The site on this DUF6877 domain-containing protein from Listeria poses a mixed chemical problem. Its helices expose greasy side chains close to charged groups and loop backbone, so a binder must cover nonpolar surface without leaving polar atoms stripped of water and unpaired. The binder here is a nanobody, with binding loops CDR1, CDR2 and CDR3.

Target sequence: MSQPDYLAELEAISDKVPLVVLADVNNRINDWILSGGKATDNYVKQKVDYAKMWAEKGAKDSEQI

Starting nanobody: QLQLVESGGGLVQAGGSMRLSCAASGSIRLYIMGWHRQAPGKQRELVAAILGGATKYDDSVKGRFTISRDNTKNTVYLQMNSLKVEDTAVYYCARATDYNSPDAYYWGQGTQVTVSS

Folding the sequences together gives this model.
């Protein structure tokens, strides 16, 4: 019931992530899952956290215009 | 949570075809999406799953069923051909947690498919 939903977290910030970073993160997550991993695994969390870092960086950069 | 609404089920004669649709209330492009089914008195079973460009099918439906999706319409499809009486079940659209098992974050309400001989 209260399973983590890292993919929903990624979707929520996806418009703030550079396209090349989002594609890389999505590819790595998909490879993990297609190799037998689960969307609830810590590996997926780590990739989503990486994408969040870029989303935060992008917001900071536009405030410095 | 996305809302998942299945449609397209009904009564069909053996050997016939039917296409199921699953309309999602938002983006599904990053998600594992699947079709599962449950016949009376049986356990729910995975029919097909899709993630990115990859698809997977239960052996009982390979060559007869095709899963696809249209990310611009937030919709998943199941094309069912050469239907058999054994395909009679409630079919559920799912946003899965796993590519290989029936685990899911949530399911639609289901659509009945009845195949008559």
């Amino acid at each position: 019931m209260s399973q983590p939903d890292y993919l929903a977290e990624l979707e929520a910030i996806s418009d703030k992530v550079p396209l090349v970073v989002l594609a890389d993160v999505n590819n790595r997550i998909n490879d993990w899952i297609l190799s037998g991993g689960k969307a609830t695994d810590n590996y997926v969390k780590q990739k989503v956290d990486y994408a969040k870092m870029w989303a935060e960086k992008g917001a900071k950069d536009s405030e410095q215009i | 949570q996305l809302q998942l609404v299945e449609s397209g089920g009904g009564l069909v004669q053996a050997g016939g075809s039917m296409r199921l649709s699953c309309a999602a209330s938002g983006s599904i492009r990053l998600y594992i999406m699947g079709w599962h089914r449950q016949a009376p008195g049986k356990q729910r079973e995975l029919v097909a799953a899709i993630l990115g460009g990859a698809t997977k099918y239960d052996d009982s439906v390979k060559g007869r069923f095709t899963i696809s999706r249209d990310n611009t319409k937030n919709t998943v499809y199941l094309q069912m051909n050469s239907l058999k009486v054994e395909d009679t079940a409630v079919y559920y659209c799912a946003r899965a947690t796993d590519y290989n098992s029936p685990d899911a974050y949530y399911w639609g309400q289901g659509t009945q498919v009845t195949v008559s001989s």

All structures and binding outcomes are computed rather than measured. Residues are numbered sequentially along each chain, not by an antibody scheme. Each mutant is made from and compared with the baseline, the best design so far, and only improvements carry forward.

## Positions 32 and 51

What does I32M+L51F do to the interaction? It is predicted to loosen it greatly. Binder Ile32 in CDR1 rests on target Ile33, while Leu51 in CDR2 covers target Asn30, Ile33 and Leu34. The mutant cannot be placed reliably. The larger side chains may crowd this helix, but neither can be singled out.

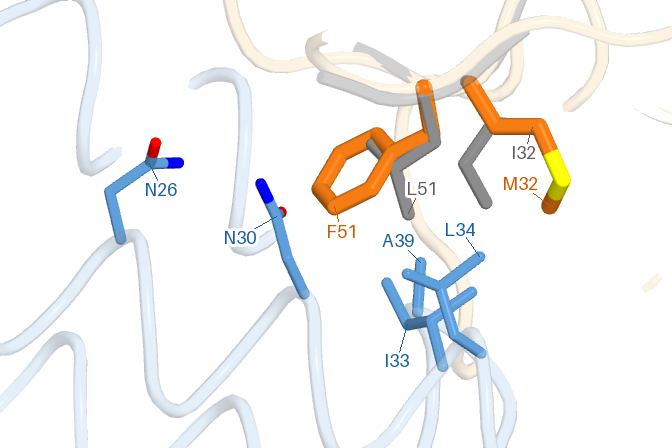
I32M+L51F laid onto the baseline pose near target Asn30, Ile33 and Leu34, with old side chains gray, new ones orange and target residues blue. The close-ups each come from a single predicted structure, whose polar contacts are dashed; the text follows the consensus of the predictions, so the two can differ.

## Positions 30 and 97

Does the L30H+T97N mutant lose affinity? Yes, predicted affinity falls sharply. Binder Leu30 nestles against target Leu10, Glu11 and Asn26, and binder Thr97 forms a backbone-to-backbone hydrogen bond with target Ala39. No dependable pose emerges. Polar histidine may suit the leucine's niche poorly, though Asn97 could also disturb CDR3.

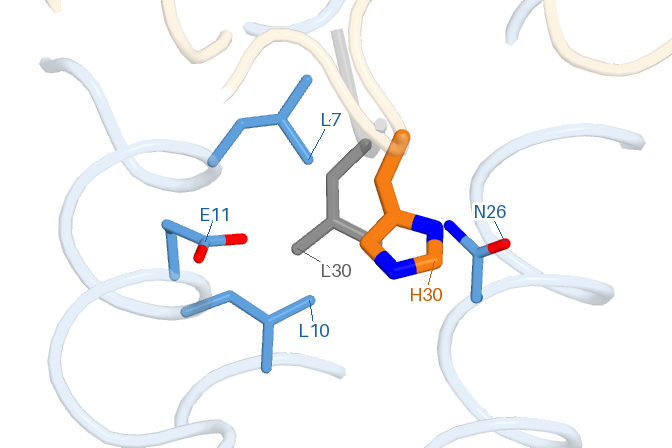
L30H laid onto the baseline pose near target Leu10, Glu11 and Asn26.

## Position 100

Does N100F make the nanobody bind better? No, modelled binding is much worse. Asn100 in CDR3 only grazes target Gly36, and the mutant's placement is uncertain. So faint a contact explains little; perhaps the loop, as it stands, cannot accommodate the ring.

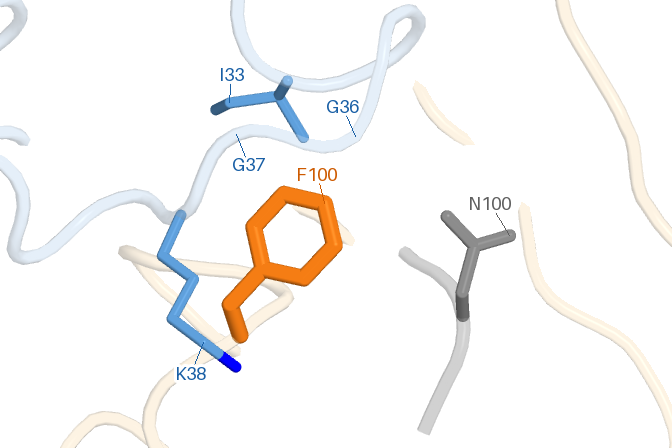
N100F laid onto the baseline pose near target Gly36, Gly37 and Lys38.

## Position 105

Would you expect Y105R to loosen the binder's hold? Yes, the predicted hold loosens greatly. Tyr105 in CDR3 hydrogen-bonds to the backbone of target Pro4 and lies against Asp5 and Thr40. Arginine yields no trustworthy pose, suggesting that a positive charge near target Asp5 cannot replace the ring and hydroxyl.

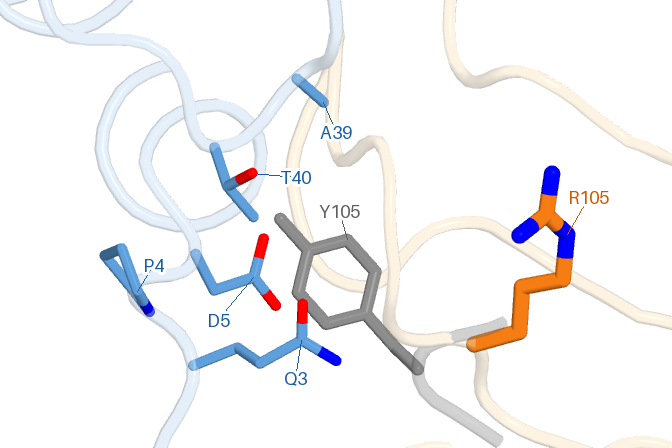
Y105R laid onto the baseline pose near target Pro4, Asp5 and Thr40.

## Position 103

Following D103E, how does the binder compare with the baseline? It is predicted to bind better and becomes the baseline. Asp103 in CDR3 brushes target Lys38; glutamate brushes both Lys38 and Gln3. Its extra methylene may bring the negative charge nearer the lysine, although these contacts remain faint.

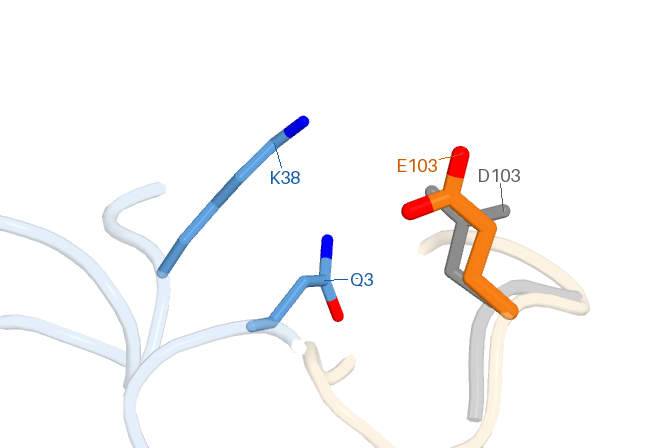
D103E beside target Gln3 and Lys38.

## Positions 30 and 102

What does L30I+P102L do to the interaction? The computed interaction weakens greatly. Binder Ile30 keeps target Leu10 and Glu11 but trades Asn26 for Leu22. Neither proline nor leucine at CDR3 position 102 has a lasting target contact. Altered branching at 30, altered loop shape, or both could be responsible.

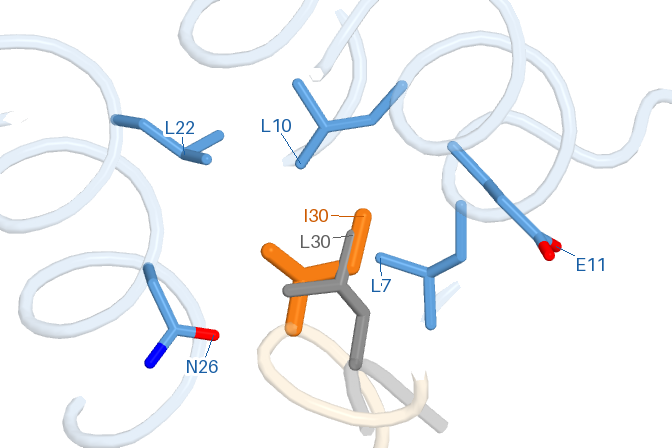
L30I among target Leu10, Glu11, Leu22 and Asn26.

## Position 51

Does the L51I mutant lose affinity? No, it gains predicted affinity, and Ile51 joins Glu103 in the baseline. Both isomers sit against target Asn30, Ile33 and Leu34, so the contacts alone do not explain the gain. Branching closer to the backbone may fit this helix more snugly.

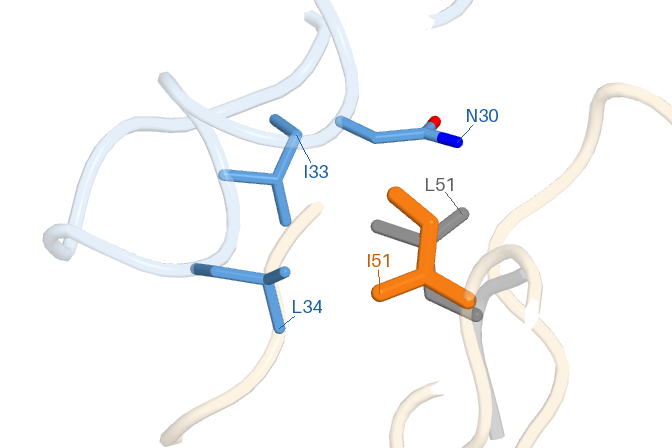
L51I against target Asn30, Ile33 and Leu34.

## Positions 31 and 103

Does Y31L+E103Q improve binding? No, predicted binding is far worse. Tyr31 in CDR1 covers target Leu7, Ala8 and Glu11, and leucine gives up Ala8. Binder position 103 has no persistent contact before or after.

The backbone hydrogen bonds gained between binder Arg29 and Leu30 and target Glu11 do not compensate, nor does binder Ile32 reaching target Leu7. Lost aromatic surface or lost negative charge may outweigh them.

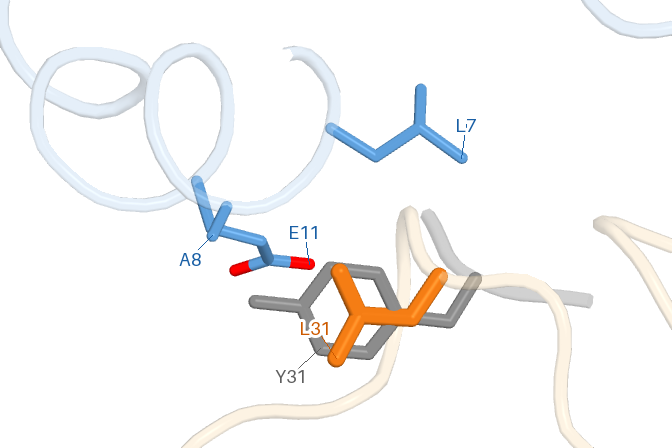
Y31L beside target Leu7, Ala8 and Glu11.

## Positions 32 and 51 again

Would you expect I32A+I51L to loosen the hold? Yes, the modelled hold is much looser. Both binder isoleucines touch target Ile33, with Ile51 also covering Asn30 and Leu34; the mutant has no reliable pose. Leu51 undoes the earlier gain, and alanine probably leaves target Ile33 less covered.

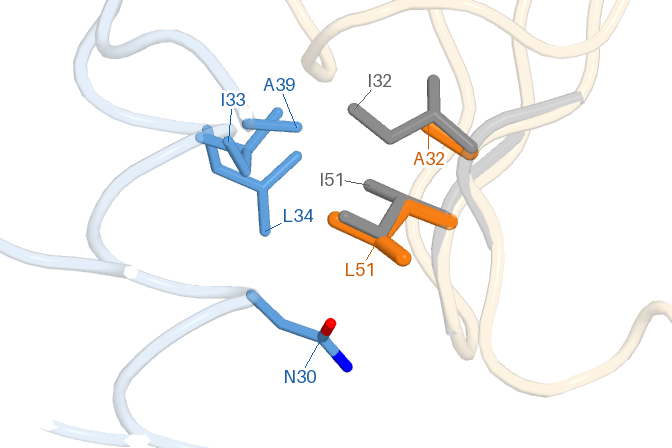
I32A+I51L laid onto the baseline pose near target Asn30, Ile33 and Leu34.

## Position 100 again

Following N100F, now alongside Ile51 and Glu103, how does the binder compare with the baseline? It is again predicted to bind far worse. Asparagine's light touch on target Gly36 disappears, and phenylalanine finds no stable partner. This loop seemingly fails to present the ring to the target.

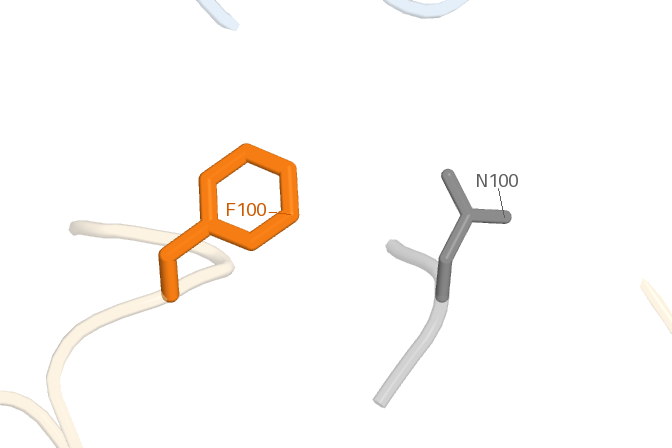
N100F with the baseline binder laid onto the new pose, and no target residue near enough to draw.

## Positions 95 and 104

What does R95Y+A104Q do to the interaction? It is predicted to weaken it severely. In CDR3, Arg95 forms a salt bridge with target Asp5, and Ala104 skims target Gln3. The mutant's pose is unresolved. Neutral tyrosine cannot make that bridge, a plausible cost, though the bulkier Gln104 may contribute.

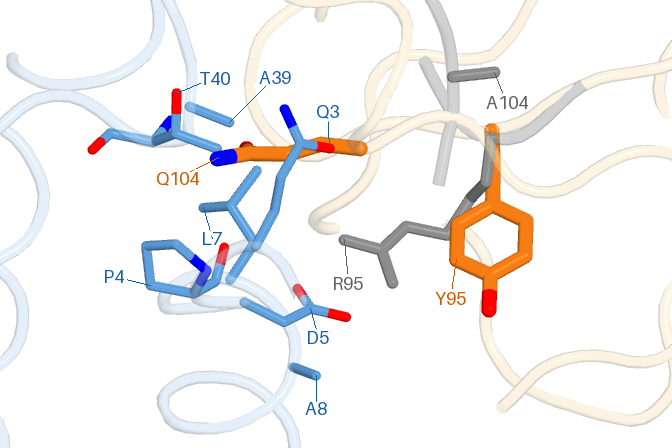
R95Y+A104Q laid onto the baseline pose near target Gln3, Pro4 and Asp5.

## Positions 31 and 51

Does the Y31R+I51T mutant lose affinity? Yes, computed affinity drops steeply. Binder Tyr31 lies over target Leu7, Ala8 and Glu11, and binder Ile51 over Asn30, Ile33 and Leu34. The new contacts are uncertain, but both changes bring more polar side chains to largely greasy patches, which probably weakens packing.

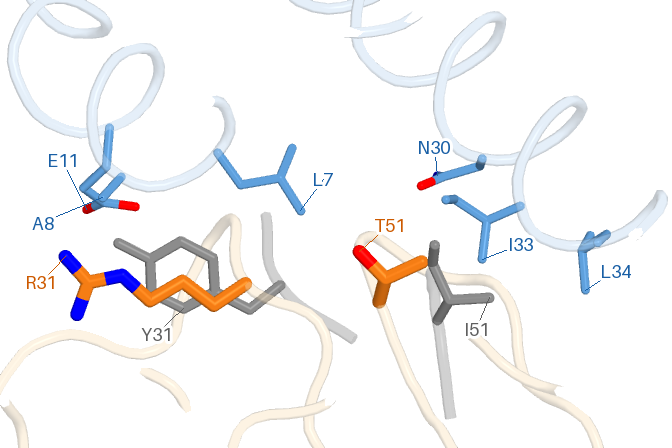
Y31R+I51T with target Leu7, Ala8, Glu11, Asn30, Ile33 and Leu34.

## Position 30

Does L30V make the nanobody bind better? No, it is expected to bind much worse. Valine keeps target Leu10 and Glu11 but loses Asn26, and binder Tyr105 loses target Thr40. Isoleucine at 30 also misses Asn26, suggesting that leucine's shape matters as well as its greasiness.

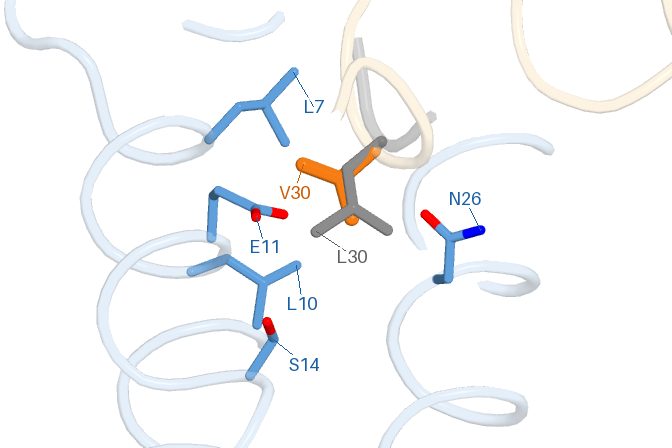
L30V among target Leu10, Glu11 and Asn26.

## Position 99

Would you expect Y99P to loosen the hold? Yes, a large loosening is predicted. Tyr99 in CDR3 leans on target Ile33 and Leu34, whereas the proline mutant cannot be positioned with confidence. Proline removes the aromatic ring and restricts the backbone, and either effect could matter.

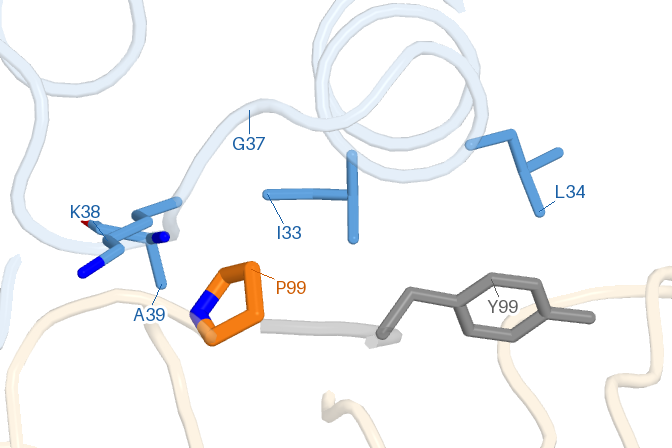
Y99P laid onto the baseline pose near target Ile33 and Leu34.

## Position 32

Following I32A alone, how does the binder compare with the baseline? Its predicted binding is far worse. Binder Ile32 reaches target Ile33, while alanine makes no consistent contact. With Ile51 retained, this mutant isolates position 32 and suggests that its nonpolar bulk is needed.

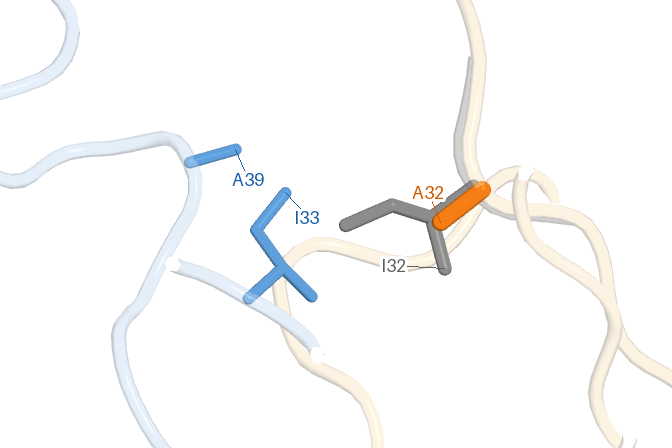
I32A near target Ile33 and Ala39.

## Position 105 again

What does Y105E do to the interaction? It greatly loosens the modelled interaction. Binder Tyr105 lies against target Pro4, Asp5 and Thr40 and hydrogen-bonds to the Pro4 backbone. Glutamate gives no credible pose. Target Asp5 might repel it, but arginine also fares badly, so losing tyrosine is the simpler explanation.

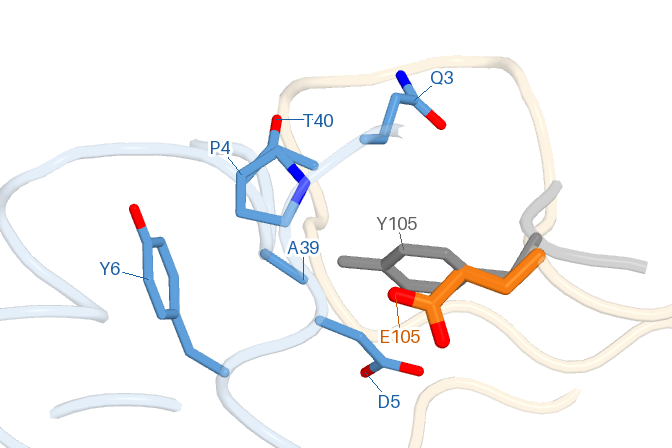
Y105E laid onto the baseline pose near target Pro4, Asp5 and Thr40.

## Positions 100 and 102

Does the N100F+P102A mutant lose affinity? No, predicted affinity rises, and both changes enter the baseline. Where binder Asn100 only grazes target Gly36, Phe100 now settles against Leu34 and Gly36. Binder position 102 has no sustained target contact either way.

N100F alone fares far worse on the same baseline, so its effect depends on position 102. Removing proline may free CDR3 to lay the ring down. P102A is not tested alone, leaving its independent contribution unknown.

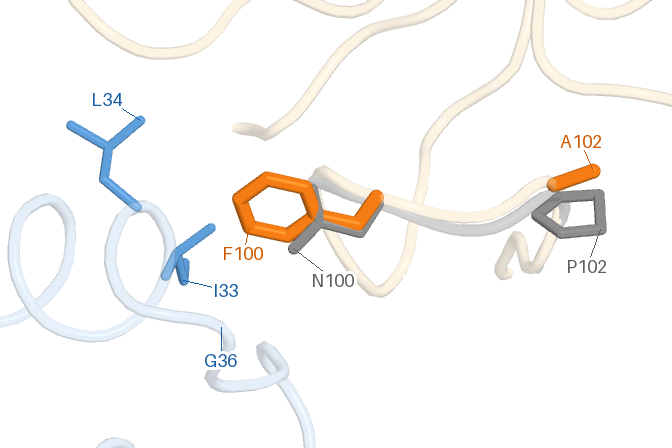
N100F+P102A near target Ile33, Leu34 and Gly36.

## Positions 52 and 98

Does G52I+D98N improve binding? No, computed binding is much worse, and the nanobody sits differently. Gly52 in CDR2 scarcely meets target Asn30, whereas Ile52 contacts target Leu7, Leu10 and Glu11 and makes a backbone hydrogen bond with Asn26. Asp98 in CDR3 rests on target Lys38, whereas Asn98 merely brushes target Asn27. Added bulk, lost charge or both may disfavor the original pose.

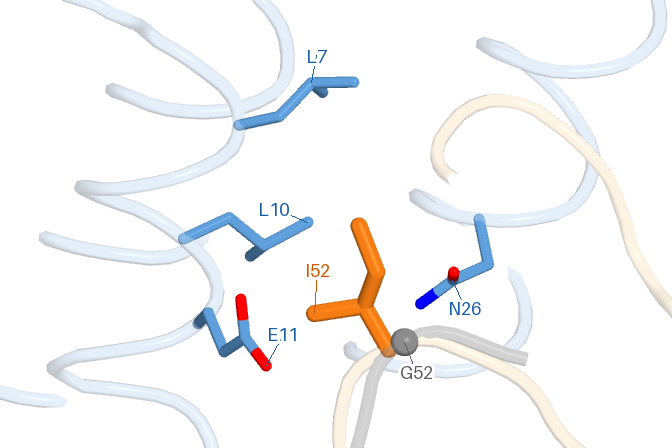
G52I with the baseline binder laid onto the new pose, near target Leu7, Leu10, Glu11 and Asn26.

## What this target wants

The best design carries L51I+N100F+P102A+D103E. It is predicted to bind far better than the start, with a confidently modelled interface.

Final nanobody: QLQLVESGGGLVQAGGSMRLSCAASGSIRLYIMGWHRQAPGKQRELVAAIIGGATKYDDSVKGRFTISRDNTKNTVYLQMNSLKVEDTAVYYCARATDYFSAEAYYWGQGTQVTVSS

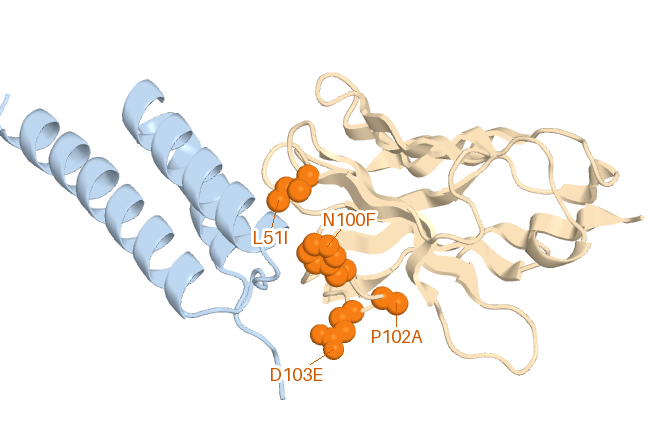
The final complex, with the target pale blue, the binder pale orange and side chains that differ from the start as orange spheres.

On the target's helices, the predictions favor closely fitted nonpolar and aromatic side chains. Binder Leu30 and Tyr31 cover the stretch from target Leu7 to Glu11. Binder Ile32, Ile51, Ala54, Tyr99 and Phe100 gather around target Ile33 and Leu34, with Phe100 favored only alongside Ala102.

Around these patches, the favored design pairs charges: binder Arg29 with target Glu11, Arg95 with target Asp5 and, in the final model, Glu103 with target Lys38, which binder Asp98 also touches. Hydrogen bonds link binder Arg29 to target Ser14, and binder Thr97 and Tyr105 to the target backbone at Ala39 and Pro4, respectively.

The predictions argue against shrinking binder Leu30 or Ile32, replacing Tyr105 with a charged residue, or putting proline at 99. Bulk at 52, more polar residues at 31 and 51, and removal of Arg95 also look unfavorable, though that evidence comes only from paired changes.